# Designing an antibody Fv against a bacterial pterin dehydratase

The target is 4a-hydroxytetrahydrobiopterin dehydratase from Candidatus Adlerbacteria, or possibly one domain of it. The binding site comprises a long N-terminal loop and the strands beside it.

Target sequence: MSRMGLFYIGWTTDIGGQKICRIFEFNNFVEAVRFVNEIATITEEAWHHPDVHIFYNKVVLDLTTHDVSGVSEKDYILAGKIDEISK

Starting Fv: VH: QVQLQHSGGGLEQPGGSLRISCAASGFTSSYYGGSWVRQAPGKGLQWVSTISGSGSSTHYADSVRGRFTVSRDTSKNMVYLQMNSLRVEDTALYYCVKLEALREFWGQGTLVTVSS VL: DIQMTQSPATLSVSPGETVTLSCRASQSISDDLAWYRHKAGQAPMILVSGASNRASGAPARFSGSGYGTEFTLTITSLQSEDFAVYYCLQSRSRQSTFGQGTKVEVK

Backbone model:
Amino acid sequence: MSRMGLFYIGWTTDIGGQKICRIFEFNNFVEAVRFVNEIATITEEAWHHPDVHIFYNKVVLDLTTHDVSGVSEKDYILAGKIDEISK
Amino acid sequence: QVQLQHSGGGLEQPGGSLRISCAASGFTSSYYGGSWVRQAPGKGLQWVSTISGSGSSTHYADSVRGRFTVSRDTSKNMVYLQMNSLRVEDTALYYCVKLEALREFWGQGTLVTVSS
Amino acid sequence: DIQMTQSPATLSVSPGETVTLSCRASQSISDDLAWYRHKAGQAPMILVSGASNRASGAPARFSGSGYGTEFTLTITSLQSEDFAVYYCLQSRSRQSTFGQGTKVEVK
């Protein structure tokens, strides 16, 4: 789900087109850490990993593909799988 | 406790200008920006404008584009709507809307009346 | 521009009944559909987002379904606070659009 009412909560491309990022919000720190653990499994299977930043109840994920110095289809595929986990 | 406080409403003549604002308190992040929705007397809800968390992306309903400007001040947790070239059909109760912990919070609204 | 049409315009029902409200989009919006309850004198309240995801804080008696162009909101066992106007909202495009509303009133 990339919408909460009037608000887009999905993946956005940075100004330079070098990465896509999304912020996920949770009720507390435990839920945020649980989410990171859940995505770890799929990122290892894909051998493609986001940058992960945890700010208490918020998790910021950045996806990029170093081989192409920017965003690739691998990033969008992984973003979709991560979105399914956040449901 | 999350709260949205409106200010700046009132009476104006057609062609005039008015700025309405929304002060947010109790929010832990300003990542999602804000949105404005209005309701004219006897009518349904109408989306007016949305601003992104960074302030770099703004969107407007066709009926207000070119006349209204949405903006924000992140240091004060404020969202603004500058309304220029006001028309009688802009008369409405204006709600500010923000997102916190993936819940929408709506202010009580501020009344803007445009009449000659 | 995406138009949202709600039906019926008005629904007269008794407390405790189960009702279904409908919303149609002029073109596919996938699941980018939200439902709101708006009681007179109060701010609107989001009930459902993503067509079927009940919003945090919304009573469990509200459930949504649909995909593409046809969407429904079901309210089981109507309570006194449910006699209100209901709006659907699409936000698929850069232009968010509310439907015209369905008024649910006591019979």

All structures and binding outcomes here are computed predictions, not measurements. Numbering is sequential along each chain rather than by an antibody scheme.

At the start, heavy-chain Ser35, Trp47, Val97 and Leu99 pack around target Leu6 and Phe7, while the light chain meets target Met1 through Leu6. Each trial mutates the running best, initially this Fv, and is compared with it.

## Trial 1

With heavy-chain Y32H + L99S and light-chain S96Q, predicted association with the target deteriorates sharply. Heavy-chain Tyr32 (CDR-H1) originally packs against target Ile9, and heavy-chain Leu99 (CDR-H3) against target Met4 and Phe7; light-chain Ser96 only grazes target Leu6. The variant has no reliable pose, but smaller, polar replacements plausibly cover these hydrophobic residues poorly.

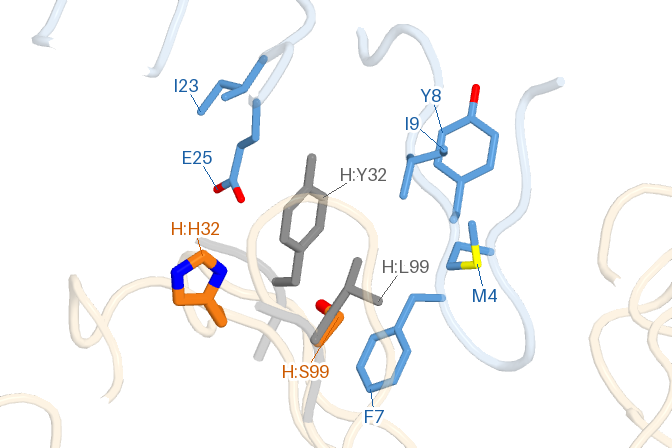
Heavy-chain Y32H + L99S overlaid on the earlier pose near target Met4, Phe7 and Ile9, with old side chains gray, new ones orange and target residues blue. Throughout, dashed lines are the polar contacts of just the one model drawn; some don't hold up in repeat predictions, and the text doesn't count them.

## Trial 2

Introducing heavy-chain L102F and light-chain S49W + L89A is a predicted setback for binding. In the running best, heavy-chain Leu102 contacts target Ile9, light-chain Leu89 contacts target Gly5 and Leu6, and light-chain Ser49 hydrogen-bonds to the backbone of target Arg3 and Gly5. Tryptophan may crowd that backbone and alanine may leave a gap, but the pose is too uncertain to tell.

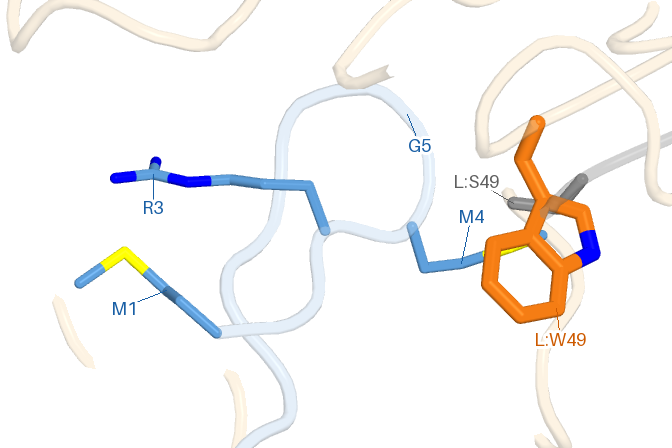
Light-chain S49W beside target Met1, Arg3, Met4 and Gly5.

## Trial 3

For heavy-chain S29D + S54N, the prediction is improved binding. In CDR-H2, Ser54 has no consistent target contact, whereas Asn54 hydrogen-bonds to the backbone of target Thr13 and Asp14 and packs against Asp14 and Ile15. Heavy-chain residue 29 stays peripheral, brushing target Ile23 instead of Glu25 and Lys58. The longer reach of the asparagine amide is a plausible explanation, although neither mutation is tested alone. Both carry forward.

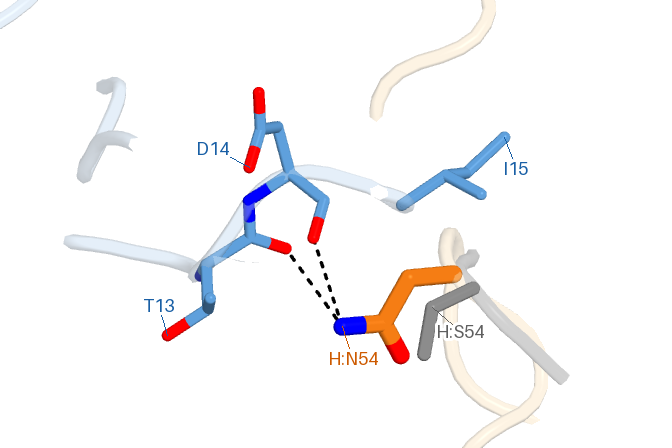
Heavy-chain S54N near target Thr13, Asp14 and Ile15, with the old binder overlaid on the new pose.

## Trial 4

The heavy-chain L102F mutant shows diminished predicted binding. Leu102 in the running best packs against target Ile9, Ile23 and Glu25. Phenylalanine keeps Glu25 and reaches Phe24 but leaves both isoleucines. A branched aliphatic side chain apparently fits this patch better than a flat ring, and leucine stays.

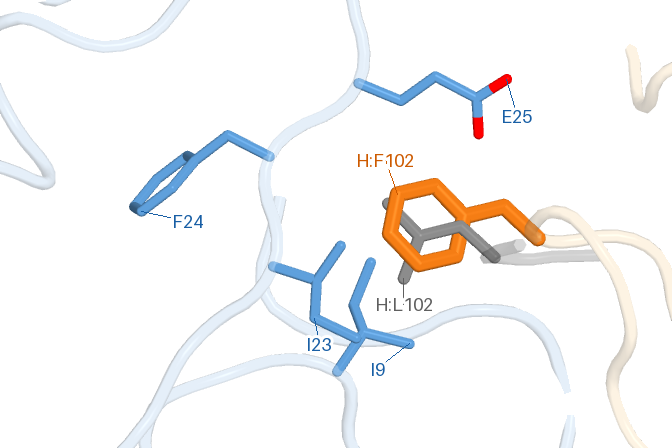
Heavy-chain L102F among target Ile9, Ile23, Phe24 and Glu25.

## Trial 5

The predicted effect of heavy-chain T50L, judged against the running best, is a reduction in binding. Heavy-chain Thr50 (CDR-H2) skims target Leu6, while leucine packs against target Phe7. Heavy-chain Tyr32 gains a hydrogen bond to the target Ile9 backbone, but light-chain Ser49 loses its bonds to target Arg3 and Gly5. The added bulk may nudge the target loop, so a new hydrophobic contact is not necessarily a net gain.

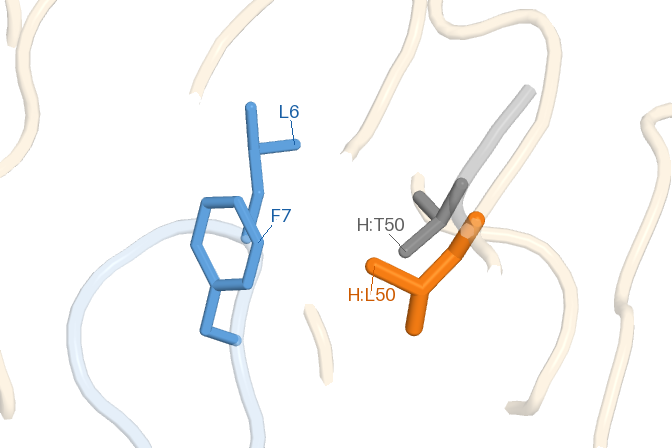
Heavy-chain T50L beside target Leu6 and Phe7.

## Trial 6

With heavy-chain Y31I + Y32L and light-chain L89W, modelled association falls steeply, and no dependable pose emerges. Before mutation, heavy-chain Tyr31 covers target Cys21, Ile23 and Val60, and heavy-chain Tyr32 covers target Ile9 and Ile23. Aliphatic replacements lack these broad ring faces, while the light-chain tryptophan may overfill the space beside target Gly5 and Leu6.

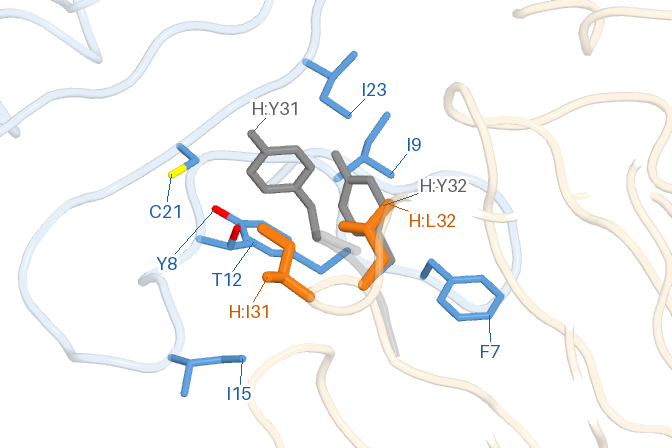
Heavy-chain Y31I + Y32L overlaid on the earlier pose near target Ile9, Cys21 and Ile23.

## Trial 7

Introducing heavy-chain Y31F + N54S + L99H is a major setback for predicted binding. Phenylalanine retains the ring that faces target Ile23, but serine removes the amide beside target Thr13 and Asp14, and histidine brings polarity to a position facing target Met4 and Phe7. With the pose unresolved, the loss cannot be assigned to any one mutation.

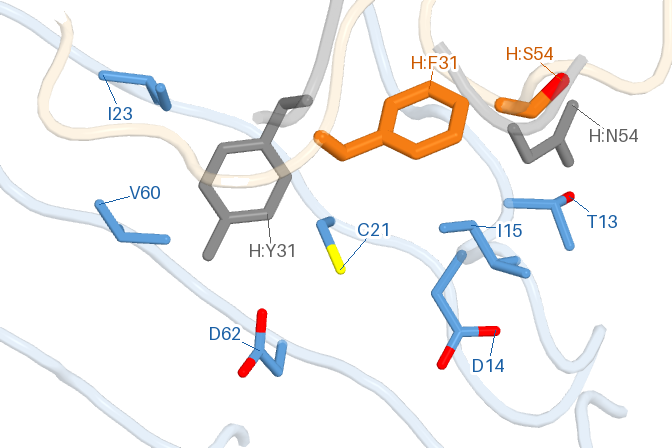
Heavy-chain Y31F + N54S overlaid on the earlier pose near target Thr13, Asp14, Ile15 and Ile23.

## Trial 8

For heavy-chain G33L and light-chain L89I, the prediction is severely impaired binding, with no trustworthy pose. Heavy-chain Gly33 lies at the edge of target Phe7, where a leucine may not fit. The light-chain isoleucine remains hydrophobic but branches nearer the backbone, which could disturb packing against target Gly5 and Leu6.

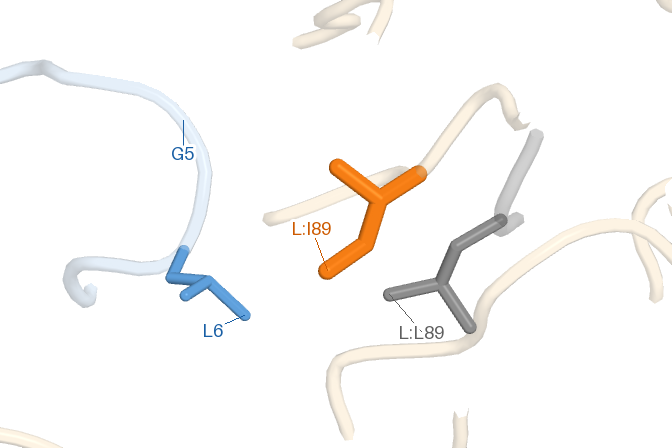
Light-chain L89I beside target Gly5 and Leu6.

## Trial 9

The heavy-chain D29I + Y31H + N54A mutant shows greatly diminished predicted binding and cannot be placed reliably. Heavy-chain Asp29 has little contact to lose. More plausibly, histidine suits target Cys21, Ile23 and Val60 less well than tyrosine, or alanine's inability to hydrogen-bond through its side chain costs the contact with target Thr13 and Asp14.

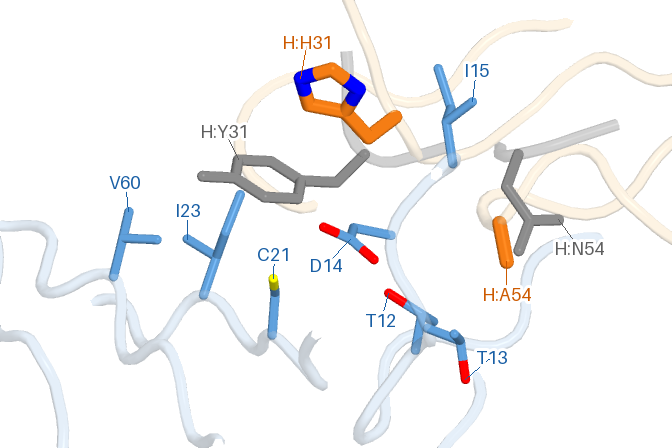
Heavy-chain Y31H + N54A overlaid on the earlier pose near target Thr13, Asp14, Cys21, Ile23 and Val60.

## Trial 10

The predicted effect of heavy-chain A101L is an improvement in binding. In CDR-H3, Ala101 touches only target Lys58. Leucine also reaches target Phe55, and its backbone hydrogen-bonds to Lys58. Elsewhere, heavy-chain Thr28 and Asp29 settle against target Phe55 and Ile23 respectively, and heavy-chain Tyr31 hydrogen-bonds to target Asp62.

Light-chain Ile46 loses contact with target Met4, and light-chain Ser49 loses the same bonds as in trial 5. Better coverage of the target's strands appears to outweigh these losses, and A101L carries forward.

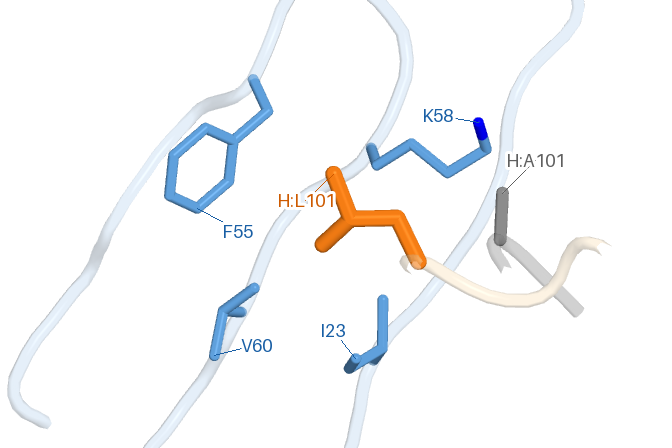
Heavy-chain A101L near target Ile23, Phe55, Lys58 and Val60.

## Trial 11

With heavy-chain L101D + E104A, predicted association deteriorates greatly, and the Fv adopts a different pose. Heavy-chain Leu101 gives up target Phe55 and Lys58, while heavy-chain Glu104 gives up target Phe7 and a hydrogen bond to the target Leu6 backbone. Neither replacement holds a contact. Although aspartate might seem a natural partner for the target lysine, no salt bridge forms.

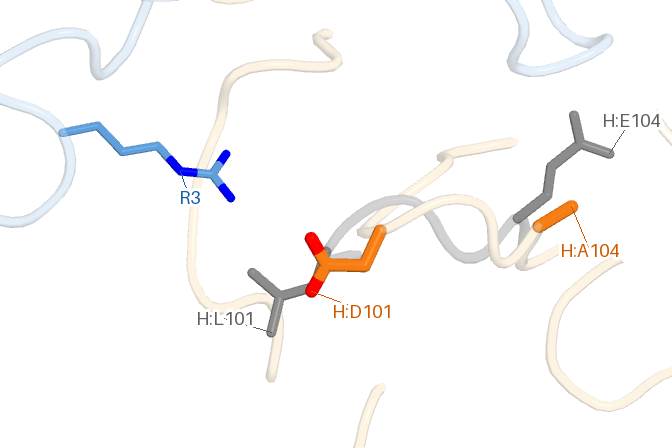
Heavy-chain L101D + E104A with target Arg3, the old binder overlaid on the new pose.

## Trial 12

Introducing light-chain D32E + A34Q + L89Q is a large predicted setback for binding. Light-chain Asp32 and Ala34 (CDR-L1) lie just within reach of target Arg3 and Gly5 respectively, while light-chain Leu89 (CDR-L3) packs against target Gly5 and Leu6. No clear pose results, but the glutamines may crowd the loop or bury polar groups without partners.

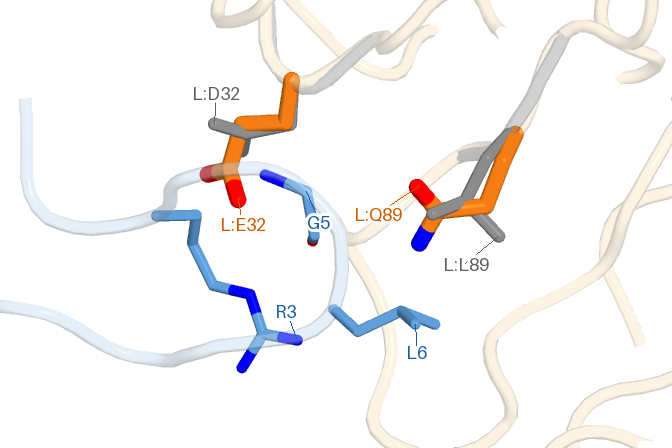
Light-chain D32E + L89Q overlaid on the earlier pose near target Arg3, Gly5 and Leu6.

## Trial 13

For heavy-chain S35Y + L102K, the prediction is much weaker binding, and the pose is uncertain. Heavy-chain Ser35 fits against target Leu6 and Phe7, probably leaving little room for tyrosine. Heavy-chain Leu102 now contacts target Met4, Ile9, Ile23 and Phe24, a nonpolar setting likely to disfavor lysine's charge.

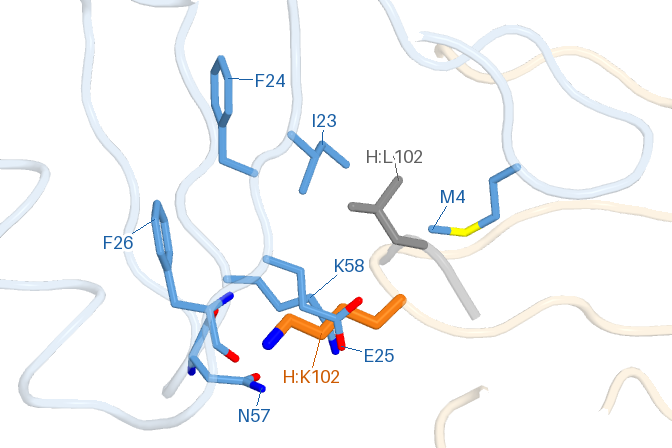
Heavy-chain L102K overlaid on the earlier pose near target Met4, Ile23, Phe24 and Glu25.

## Trial 14

The heavy-chain S30L + Y31F + G34N mutant shows enhanced predicted binding. In CDR-H1, Leu30 reaches target Ile15, where serine has no lasting contact. Heavy-chain Phe31 forfeits the hydrogen bond to target Asp62 but keeps Cys21, Ile23 and Val60 and adds Asp14 and Arg22. Heavy-chain Asn34, like the glycine it replaces, only grazes target Phe7.

Heavy-chain Asn54 loses its hydrogen bonds to target Thr13 and Asp14, so broader packing may be compensating, though no single mutation can be credited. Y31F, also present in trial 7, is evidently tolerated in this combination. All three mutations carry forward.

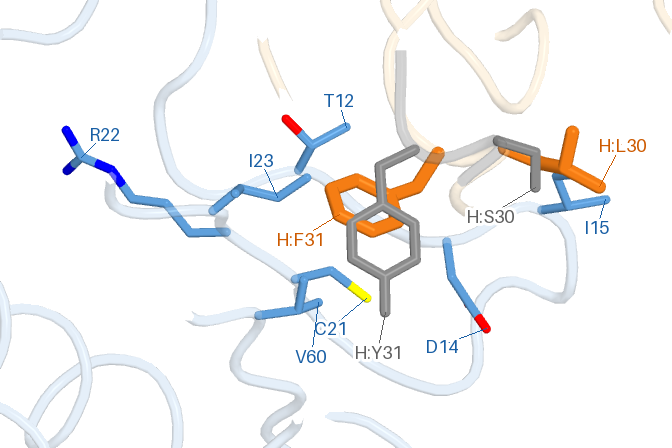
Heavy-chain S30L + Y31F near target Asp14, Ile15, Cys21, Arg22, Ile23 and Val60.

## Trial 15

The predicted effect of heavy-chain Y32L and light-chain D32L is a large reduction in binding. Heavy-chain Tyr32 packs against target Ile9, Thr12 and Ile23 and hydrogen-bonds to the backbone of both isoleucines. Leucine retains none of this, and neighboring CDR-H1 contacts slip away. Light-chain Leu32 trades a faint contact with target Arg3 for packing on Met1, and light-chain Ser96 gains a hydrogen bond to target Arg3. These gains apparently cannot replace the tyrosine.

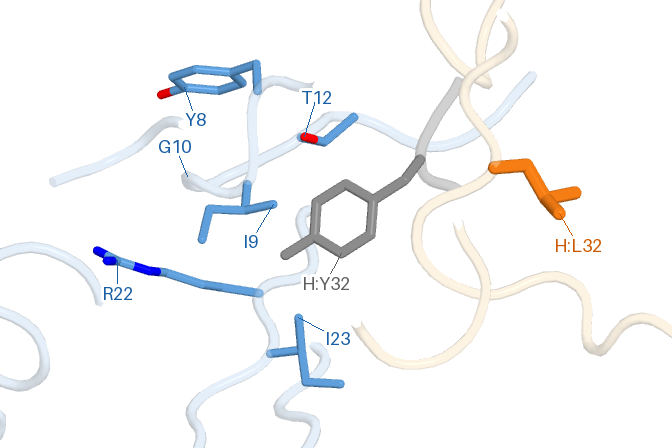
Heavy-chain Y32L near target Ile9, Thr12 and Ile23.

## Trial 16

With heavy-chain Y32W + L101S and light-chain G50S, modelled association drops markedly and the pose shifts. Heavy-chain Trp32 still packs against target Ile9 and Ile23 but lacks tyrosine's hydrogen bonds. Heavy-chain Ser101 bonds to target Glu25 instead of covering Phe55 and Lys58, and heavy-chain Leu30 leaves target Ile15. Light-chain residue 50 remains marginal. An aromatic ring alone may be insufficient at heavy-chain position 32, although losing the leucine at 101 could also explain the result.

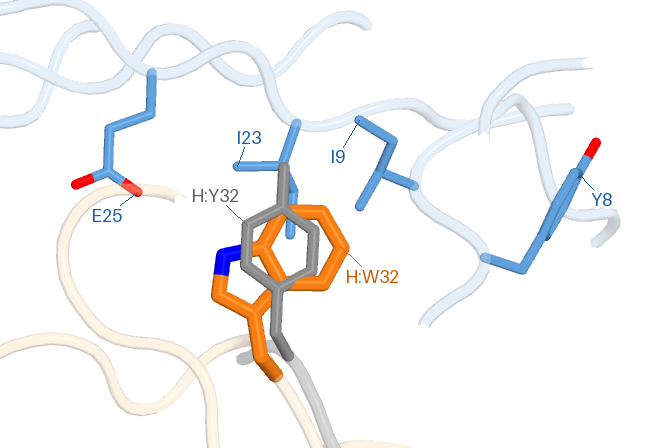
Heavy-chain Y32W near target Tyr8, Ile9, Ile23 and Glu25, with the old binder overlaid on the new pose.

## Trial 17

Introducing light-chain S49K + G50V is a severe setback for predicted binding. Light-chain framework residue 49 exchanges packing on target Met4 for a salt bridge with target Glu25, and light-chain residue 50 loses its slight contact with target Met1. The pose shifts, separating light-chain Ser91 from target Arg3, light-chain Phe98 from target Leu6, and heavy-chain Phe31 from target Asp14. The salt bridge seems a poor exchange for a well-seated loop.

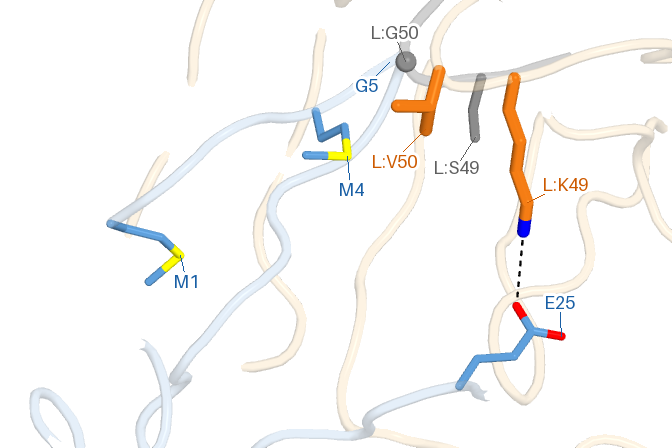
Light-chain S49K + G50V near target Met1, Met4, Gly5 and Glu25.

## The resulting design

The overall best comes from trial 14 and carries heavy-chain S29D + S30L + Y31F + G34N + S54N + A101L, with the light chain unchanged. Its modelled interface is confident, and its predicted binding is far better than that of the starting Fv.

Final Fv: VH: QVQLQHSGGGLEQPGGSLRISCAASGFTDLFYGNSWVRQAPGKGLQWVSTISGNGSSTHYADSVRGRFTVSRDTSKNMVYLQMNSLRVEDTALYYCVKLELLREFWGQGTLVTVSS VL: DIQMTQSPATLSVSPGETVTLSCRASQSISDDLAWYRHKAGQAPMILVSGASNRASGAPARFSGSGYGTEFTLTITSLQSEDFAVYYCLQSRSRQSTFGQGTKVEVK

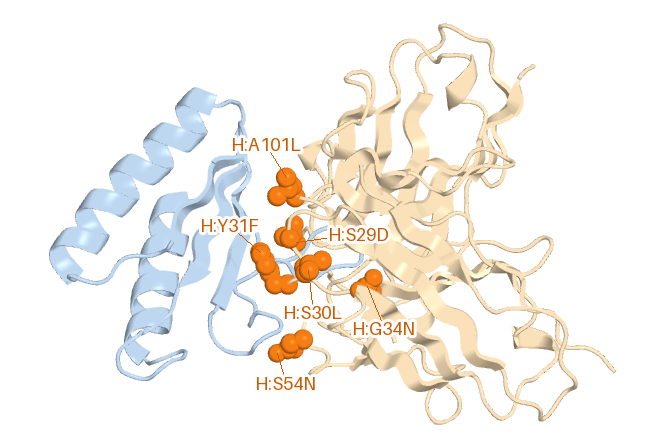
The final complex, with the target pale blue, the binder pale orange and side chains that differ from the start as orange spheres.

## What this target wants from a binder

The predictions favor a snug, largely hydrophobic cradle for target Met4 through Phe7. Heavy-chain Ser35, Val37, Trp47, Val97, Leu99, Glu104 and Trp106 form it with light-chain Leu89 and Phe98. Small polar residues complete it: light-chain Ser49 rests against target Met4, and light-chain Ser91 hydrogen-bonds to target Arg3 and Gly5.

Around target Ile9, Ile15 and the strands, they favor a heavy chain with an aromatic ring at 31, tyrosine at 32 for both packing and hydrogen bonding, and leucines at 101 and 102. Heavy-chain Leu30 and Asn54 cover target Ile15. Only the preferences at 101 and 102 are isolated by single mutations; the others are inferred from combinations and contacts.

The predictions disfavor added bulk at heavy-chain 33, 35 and 50 or light-chain 49, replacement of light-chain Leu89, and polar or charged side chains at heavy-chain 99, 101 and 102, with the same caution about combined mutations. Overall, they favor extending nonpolar packing at the rim while leaving the fit around target Leu6 and Phe7 undisturbed.